# Nanobody substitutions against the molybdopterin synthase sulfur carrier subunit

The target is the bacterial molybdopterin synthase sulfur carrier subunit.

Target sequence: MKVRVRMFASLRERTGTSSTDAELPQEATVADLLLELQKRFPALEGCGRVAYAVNSEYAKLEHPLADGDEVALIPPVSGGMDAGNRNP

Starting nanobody, numbered sequentially along the chain: EVQLVESGGGLVQPGRSLTLSCAASGFTVYSNLMGWYRQAPGKQRELVAAIGRVTTYYADSVKGRFTISRDNAKNSIYLQMNSLRPEDTALYYCARMQTKSDIDEHVWGQGTQVTVSS

Predicted complex (target, then binder):
Amino acid sequence: MKVRVRMFASLRERTGTSSTDAELPQEATVADLLLELQKRFPALEGCGRVAYAVNSEYAKLEHPLADGDEVALIPPVSGGMDAGNRNP
Amino acid sequence: EVQLVESGGGLVQPGRSLTLSCAASGFTVYSNLMGWYRQAPGKQRELVAAIGRVTTYYADSVKGRFTISRDNAKNSIYLQMNSLRPEDTALYYCARMQTKSDIDEHVWGQGTQVTVSS
């Protein structure tokens, strides 16, 4: 199956792209997409926490993906602030 | 209570094989992103292998030699390590990887030592 990945803000800068397609096996979840993206874009390593939205809704790692889904990678919202151990 | 317990480490000769095990409690390995990390003396902890629902990841240094697997009935993950080299010597950690929220939400085991001695 194929999903469209949208990258915003610092993630766009690090990867050099705002949008890419990913080929995944059937029954793949968000977790599988993350592993594929890490293979393709080593620059995603070290980005800290990244939220995921599937078709404009926040999702968990176990969220199943389907052909034609759009997955947004949403970086931490606080530029220059400690994002590690702090909640918004 | 969430826990990860590693086992299977030891002292082995180069070229031999070893299987690490990680038993999880308090959550299901099937619904999570699970991984094996290692830390050699004087080095930073590095991701060695990871397993999602249907895909796997391997660091370049271990591709073709190491295999991660999962047994949902035993709620466990494994690392089969073949063709071991002295540079694989490290403390190996099982982890539930948290990639959506705080970094301190990773769940770590205590680690199991692997020593490959020539």
């Amino acid at each position: 199956m194929k999903v469209r990945v949208r990258m915003f803000a610092s993630l766009r800068e690090r990867t050099g792209t705002s949008s890419t397609d990913a080929e995944l096996p059937q029954e793949a979840t968000v977790a599988d997409l993350l592993l594929e993206l890490q293979k393709r874009f080593p620059a995603l390593e070290g980005c800290g926490r990244v939220a995921y939205a599937v078709n404009s809704e926040y999702a968990k790692l176990e969220h199943p993906l389907a052909d034609g889904d759009e997955v947004a990678l949403i970086p931490p919202v606080s530029g220059g602030m400690d994002a590690g151990n702090r909640n918004p | 209570e969430v826990q990860l317990v590693e086992s299977g480490g030891g002292l082995v000769q180069p070229g031999r094989s070893l299987t690490l095990s990680c038993a999880a409690s308090g959550f299901t390995v099937y619904s999570n992103l699970m991984g094996w990390y290692r830390q050699a003396p004087g080095k930073q902890r590095e991701l060695v292998a990871a397993i999602g629902r249907v895909t796997t990841y391997y660091a370049d240094s271990v591709k073709g030699r190491f295999t991660i697997s999962r047994d949902n009935a035993k709620n466990s993950i494994y690392l089969q390590m073949n063709s071991l080299r002295p540079e694989d010597t490290a403390l190996y950690y099982c982890a539930r990887m948290q990639t959506k929220s705080d970094i301190d939400e990773h769940v770590w085991g205590q680690g199991t030592q692997v020593t490959v001695s020539s």

All structures and changes in binding here come from computation, not measurement.

## CDR2 at position 54

Step 1, V54->Y, is predicted to be harmful. The binder's V54 rests against target P25, E27, A28 and D32, and its backbone hydrogen-bonds to D32. With tyrosine, the binder cannot be placed reliably; the ring may fit poorly where compact valine sits. The starting design remains the template, the best design so far, on which each step builds.

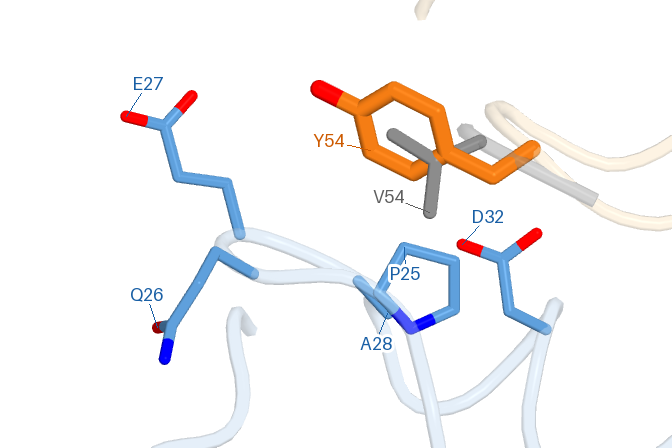
V54->Y near target P25, E27, A28 and D32, with the old side chain gray, the new one orange and target residues blue. Throughout, dashed lines are the polar contacts of just the one model drawn; the text counts only contacts that most of the models share.

Step 2 tries V54->W, which is predicted to destabilize the complex greatly. Again no dependable pose replaces valine's contacts. Tryptophan is larger still, suggesting that bulk is costly here.

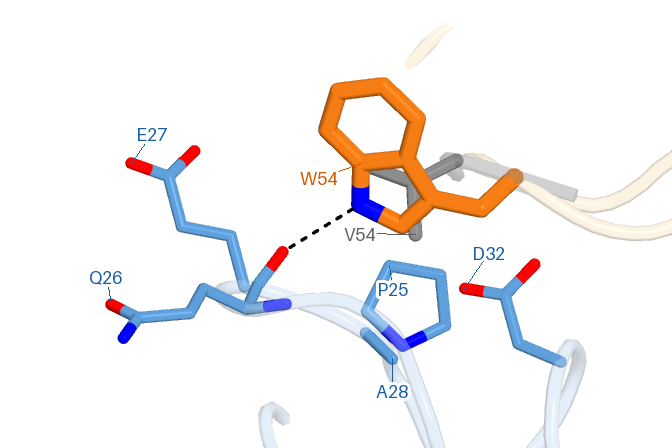
V54->W beside target P25, E27, A28 and D32.

## CDR3 and the far end of CDR2

Step 3 pairs S101->G with D102->G and is predicted to be helpful. Before, binder S101 grazes target R49 and D102 has no lasting contact. Afterward the pose shifts: G101 brushes target A51, G102 brushes R49, V50, A51 and P76, and binder D104 gains a hydrogen bond to the R49 backbone. Glycine's flexibility may let the loop settle closer, though neither substitution can be credited alone. Both enter the template.

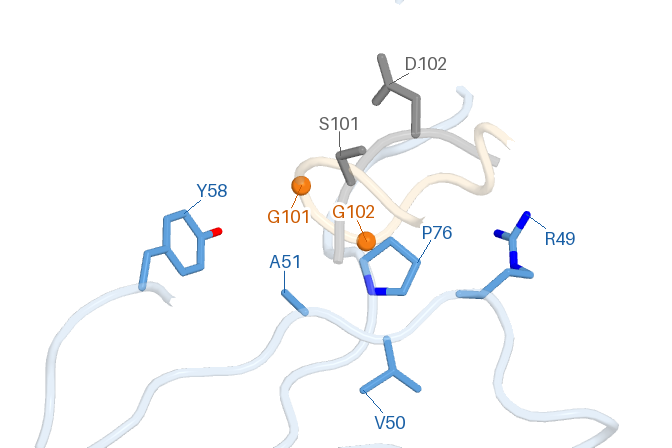
S101->G and D102->G near target R49, V50, A51 and P76, with the old binder overlaid on the new pose.

In step 4, Y57->K is predicted to stabilize the complex. Lysine keeps tyrosine's packing against target L35, Q38 and K39 and adds a salt bridge to E45. Its hydrocarbon stem and positive tip plausibly suit this mixed surface. The pose also shifts, bringing a hydrogen bond from binder Q98 to target E62 and removing the one from binder D104, among other changes. K57 is carried forward.

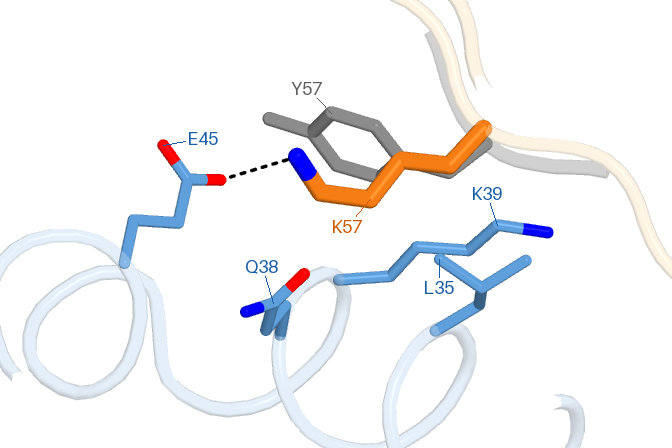
Y57->K with target L35, Q38, K39 and E45.

Step 5 combines R53->K and T99->R, a pair predicted to be harmful. Binder K53 retains arginine's contacts with target E27, T29 and D32 and adds a salt bridge to E27. Binder position 99 trades packing against target Y52 and L61 for contact with G48, including a hydrogen bond to its backbone. The new polar bonds may not repay the lost packing, but the two effects cannot be separated.

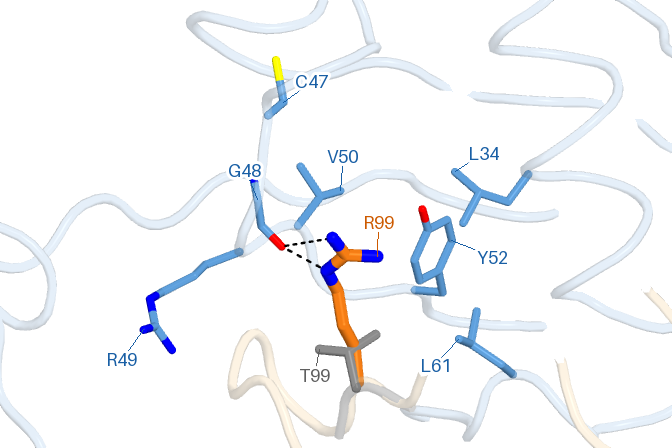
T99->R among target G48, R49, V50, Y52 and L61.

## CDR1 and the surface around target L61

Y30->V, in step 6, is predicted to destabilize the complex. Binder Y30 hydrogen-bonds to target E27, whereas the shorter valine has no hydroxyl and makes no persistent contact. The bond from binder Q98 to target E62 also disappears, and these losses probably account for the result.

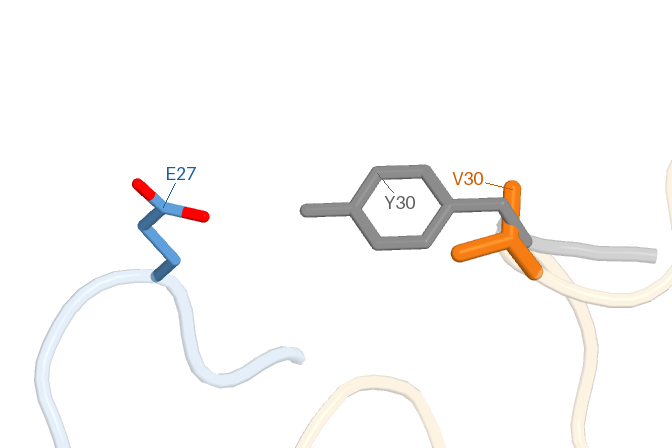
Y30->V beside target E27.

Step 7 makes L33->S and is predicted to be very harmful. Binder L33 nestles against target A31, L35 and L61, a hydrophobic patch. The serine variant has no reliable pose, consistent with a small polar side chain leaving that patch poorly covered.

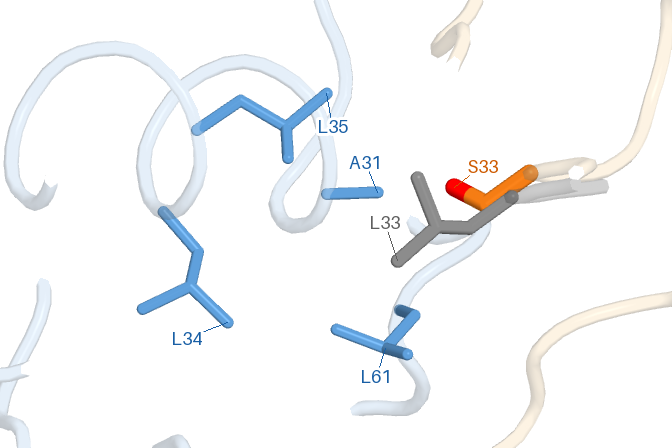
L33->S facing target A31, L34, L35 and L61.

In step 8, T99->I is predicted to be harmful. Binder T99 lies against target Y52 and L61, but isoleucine only skims L61. Extra hydrophobicity seems of little use when the side chain fails to pack.

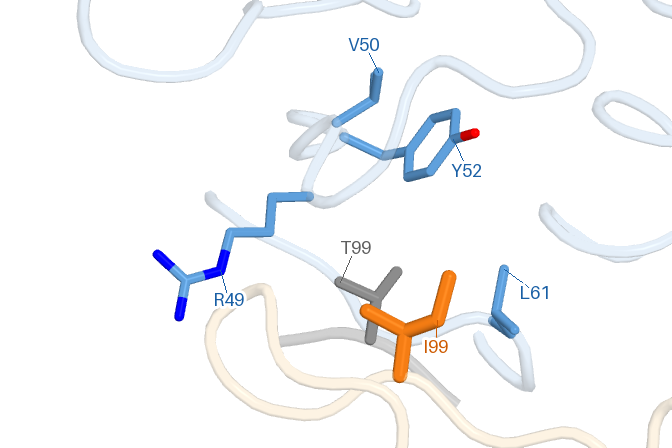
T99->I near target R49, V50, Y52 and L61.

## CDR2 along the target helix

Step 9 introduces T55->D and K57->Y, together predicted to destabilize the complex severely. Binder T55 hydrogen-bonds to target D32 through both backbone and side chain and touches E36, while K57 pairs with target E45. The variant's placement is uncertain. Aspartate would put negative charge beside two acidic residues, and tyrosine cannot form the salt bridge, so either could contribute.

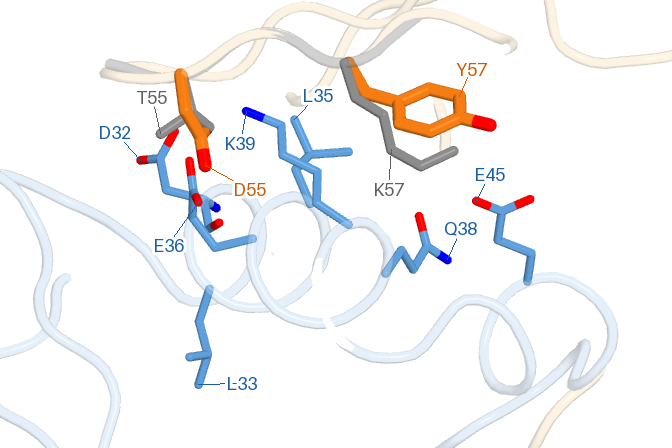
T55->D and K57->Y near target D32, E36, K39 and E45, with the variant overlaid on the template's pose.

Step 10, G52->R, is predicted to be strongly harmful. Binder G52 makes only glancing contact with target D32 and L35, and arginine yields no trustworthy pose. There is probably too little room against the helix for so long a side chain.

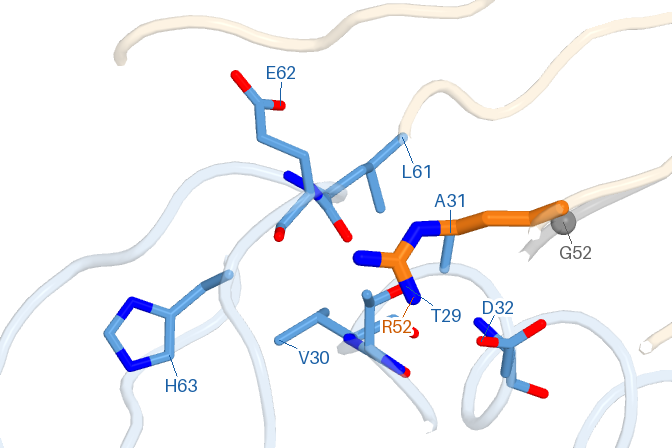
G52->R near target T29, A31, D32 and L61, with the variant overlaid on the template's pose.

With A50->V in step 11, the prediction is a large destabilization. Both alanine and valine at this binder position pack against target L35, so the contacts do not explain the loss. Crowding by the branched side chain is one possibility.

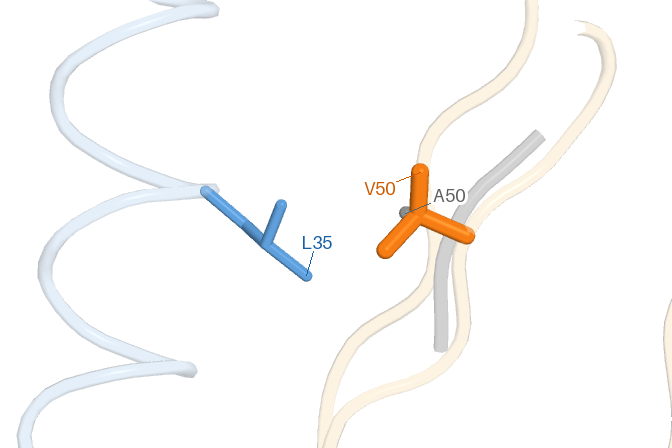
A50->V against target L35.

Step 12 joins R53->H to T56->E and is predicted to be very harmful. Binder R53 lies along target E27 and T29, with a backbone hydrogen bond to D32, and the backbone of binder T56 bonds to target K39. The variant cannot be positioned with confidence. Losing a positive charge and adding a negative one may suit this largely acidic surface poorly, though neither substitution is tested alone.

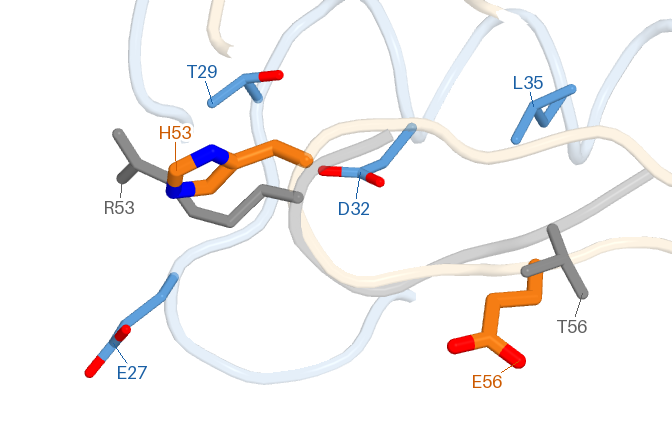
R53->H and T56->E with target E27, T29, D32 and L35.

In step 13, S31->A with V54->Y is predicted to destabilize the complex markedly. Binder position 31 still just grazes target E62, and binder Y54 keeps valine's contacts with target P25, A28 and D32. Binder R53 loses its packing against target E27, which hardly explains so large an effect. The direction agrees with step 1, but S31->A may share responsibility.

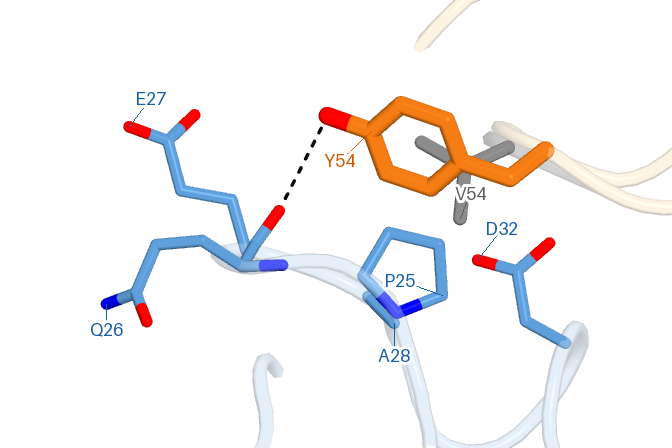
V54->Y beside target P25, E27, A28 and D32.

Step 14, G52->A, is predicted to be helpful. Where glycine only brushes target D32 and L35, binder A52 packs against target A31 and D32. A single methyl group appears to fill a small gap that could not hold arginine. A52 joins the template.

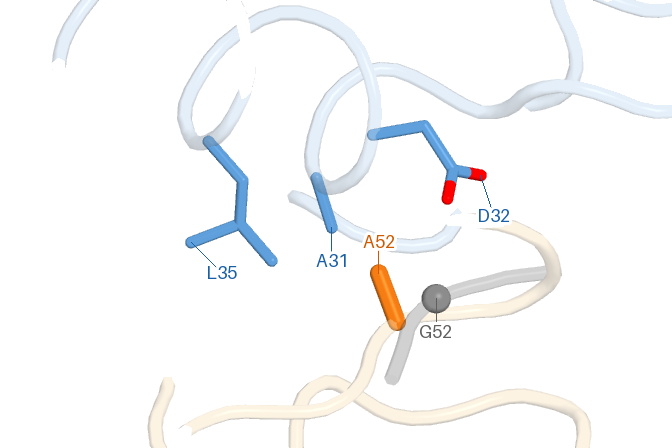
G52->A with target A31, D32 and L35.

## Contacts in CDR3 and CDR2

In step 15, T99->L is predicted to destabilize the complex. In the current template, binder T99 lightly touches target R49, V50 and L61. Leucine packs against target Y52, but binder Q98 loses a hydrogen bond to the target L61 backbone. The added packing may come at its neighbor's expense.

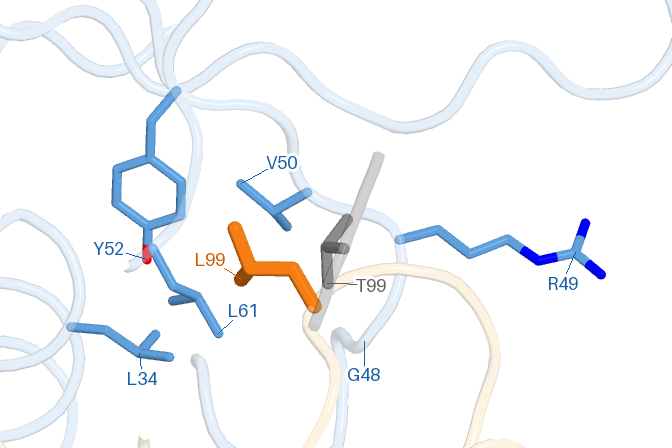
T99->L among target R49, V50, Y52 and L61.

A52->K, in step 16, is predicted to be severely harmful. The fit of binder A52 against target A31 and D32 gives way to an uncertain pose. As with arginine, limited space seems to outweigh any attraction to the acidic D32.

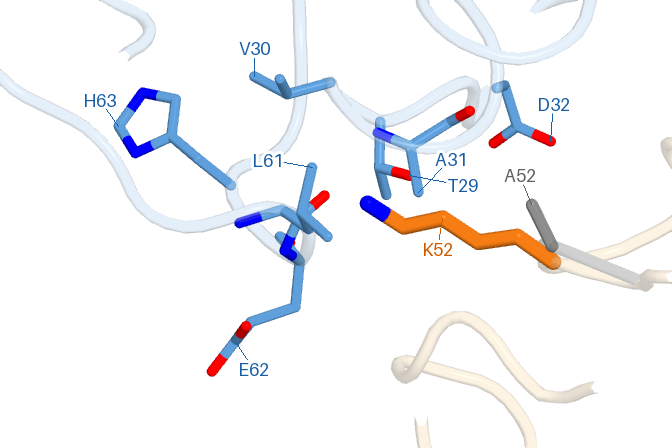
A52->K near target T29, A31, D32 and L61, with the variant overlaid on the template's pose.

Step 17 couples T55->L with Q98->W and is predicted to be harmful. Binder L55 keeps its backbone bond to target D32 and touches P25, but loses threonine's side-chain bond. Binder W98 packs against target L34 and L61, giving up glutamine's hydrogen bonds to L61 and E62. The pose shifts, and binder R53 and K57 lose contacts too. Exchanging hydrogen bonds for nonpolar bulk looks unfavorable, although each substitution's share is unknown.

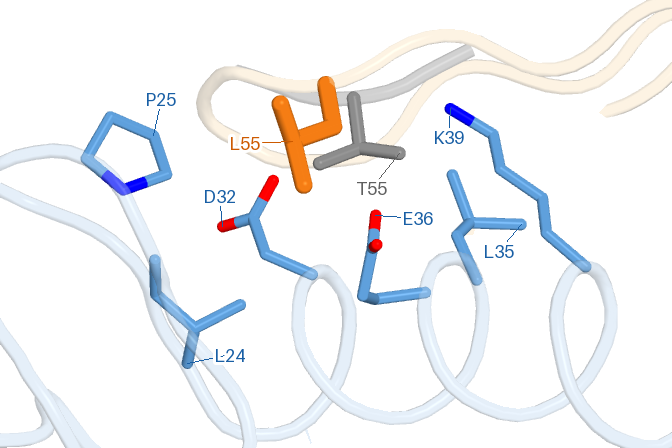
T55->L near target P25, D32, L35 and E36.

Step 18, T99->F, is predicted to destabilize the complex. Phenylalanine replaces threonine's light contacts with packing against target G48, while binder R53 and Q98 lose their hydrogen bonds to the backbones of target E27 and L61, respectively. Like the other larger residues tried here, it may disturb a fit that threonine allows.

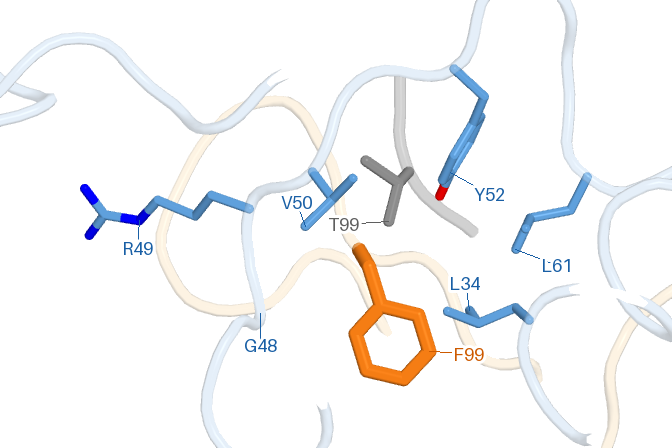
T99->F among target G48, R49, V50 and L61.

## The interface as a whole

The best design is the template from step 14. It carries G52->A, Y57->K, S101->G and D102->G, and is predicted to form a far more stable complex than the starting nanobody.

Final sequence: EVQLVESGGGLVQPGRSLTLSCAASGFTVYSNLMGWYRQAPGKQRELVAAIARVTTKYADSVKGRFTISRDNAKNSIYLQMNSLRPEDTALYYCARMQTKGGIDEHVWGQGTQVTVSS

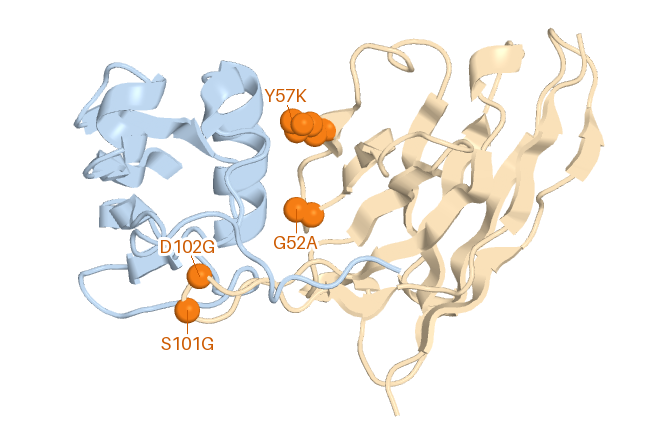
The whole final complex, with the target pale blue, the binder pale orange and side chains that differ from the start as orange spheres.

The predictions favor a binder that fits closely against the target helix around A31, D32 and L35. On the binder, that means a hydrophobic leucine at 33, small alanines at 50 and 52, and a compact valine at 54. The backbone of binder residues 53 to 55 and the T55 hydroxyl hold target D32, while the T56 backbone meets target K39.

Around this core, the predictions favor polar partners for the target's glutamates: binder Y30 and R53 by E27, K57 by E45, and Q98 by E62. In CDR3, they prefer threonine at 99 to every larger residue tried, and glycines at 101 and 102 as a pair.

They argue against aromatic rings at binder position 54, long side chains at 52, valine at 50 and serine at 33. More tentatively, since those substitutions come in pairs, they also disfavor adding acidic residues to CDR2.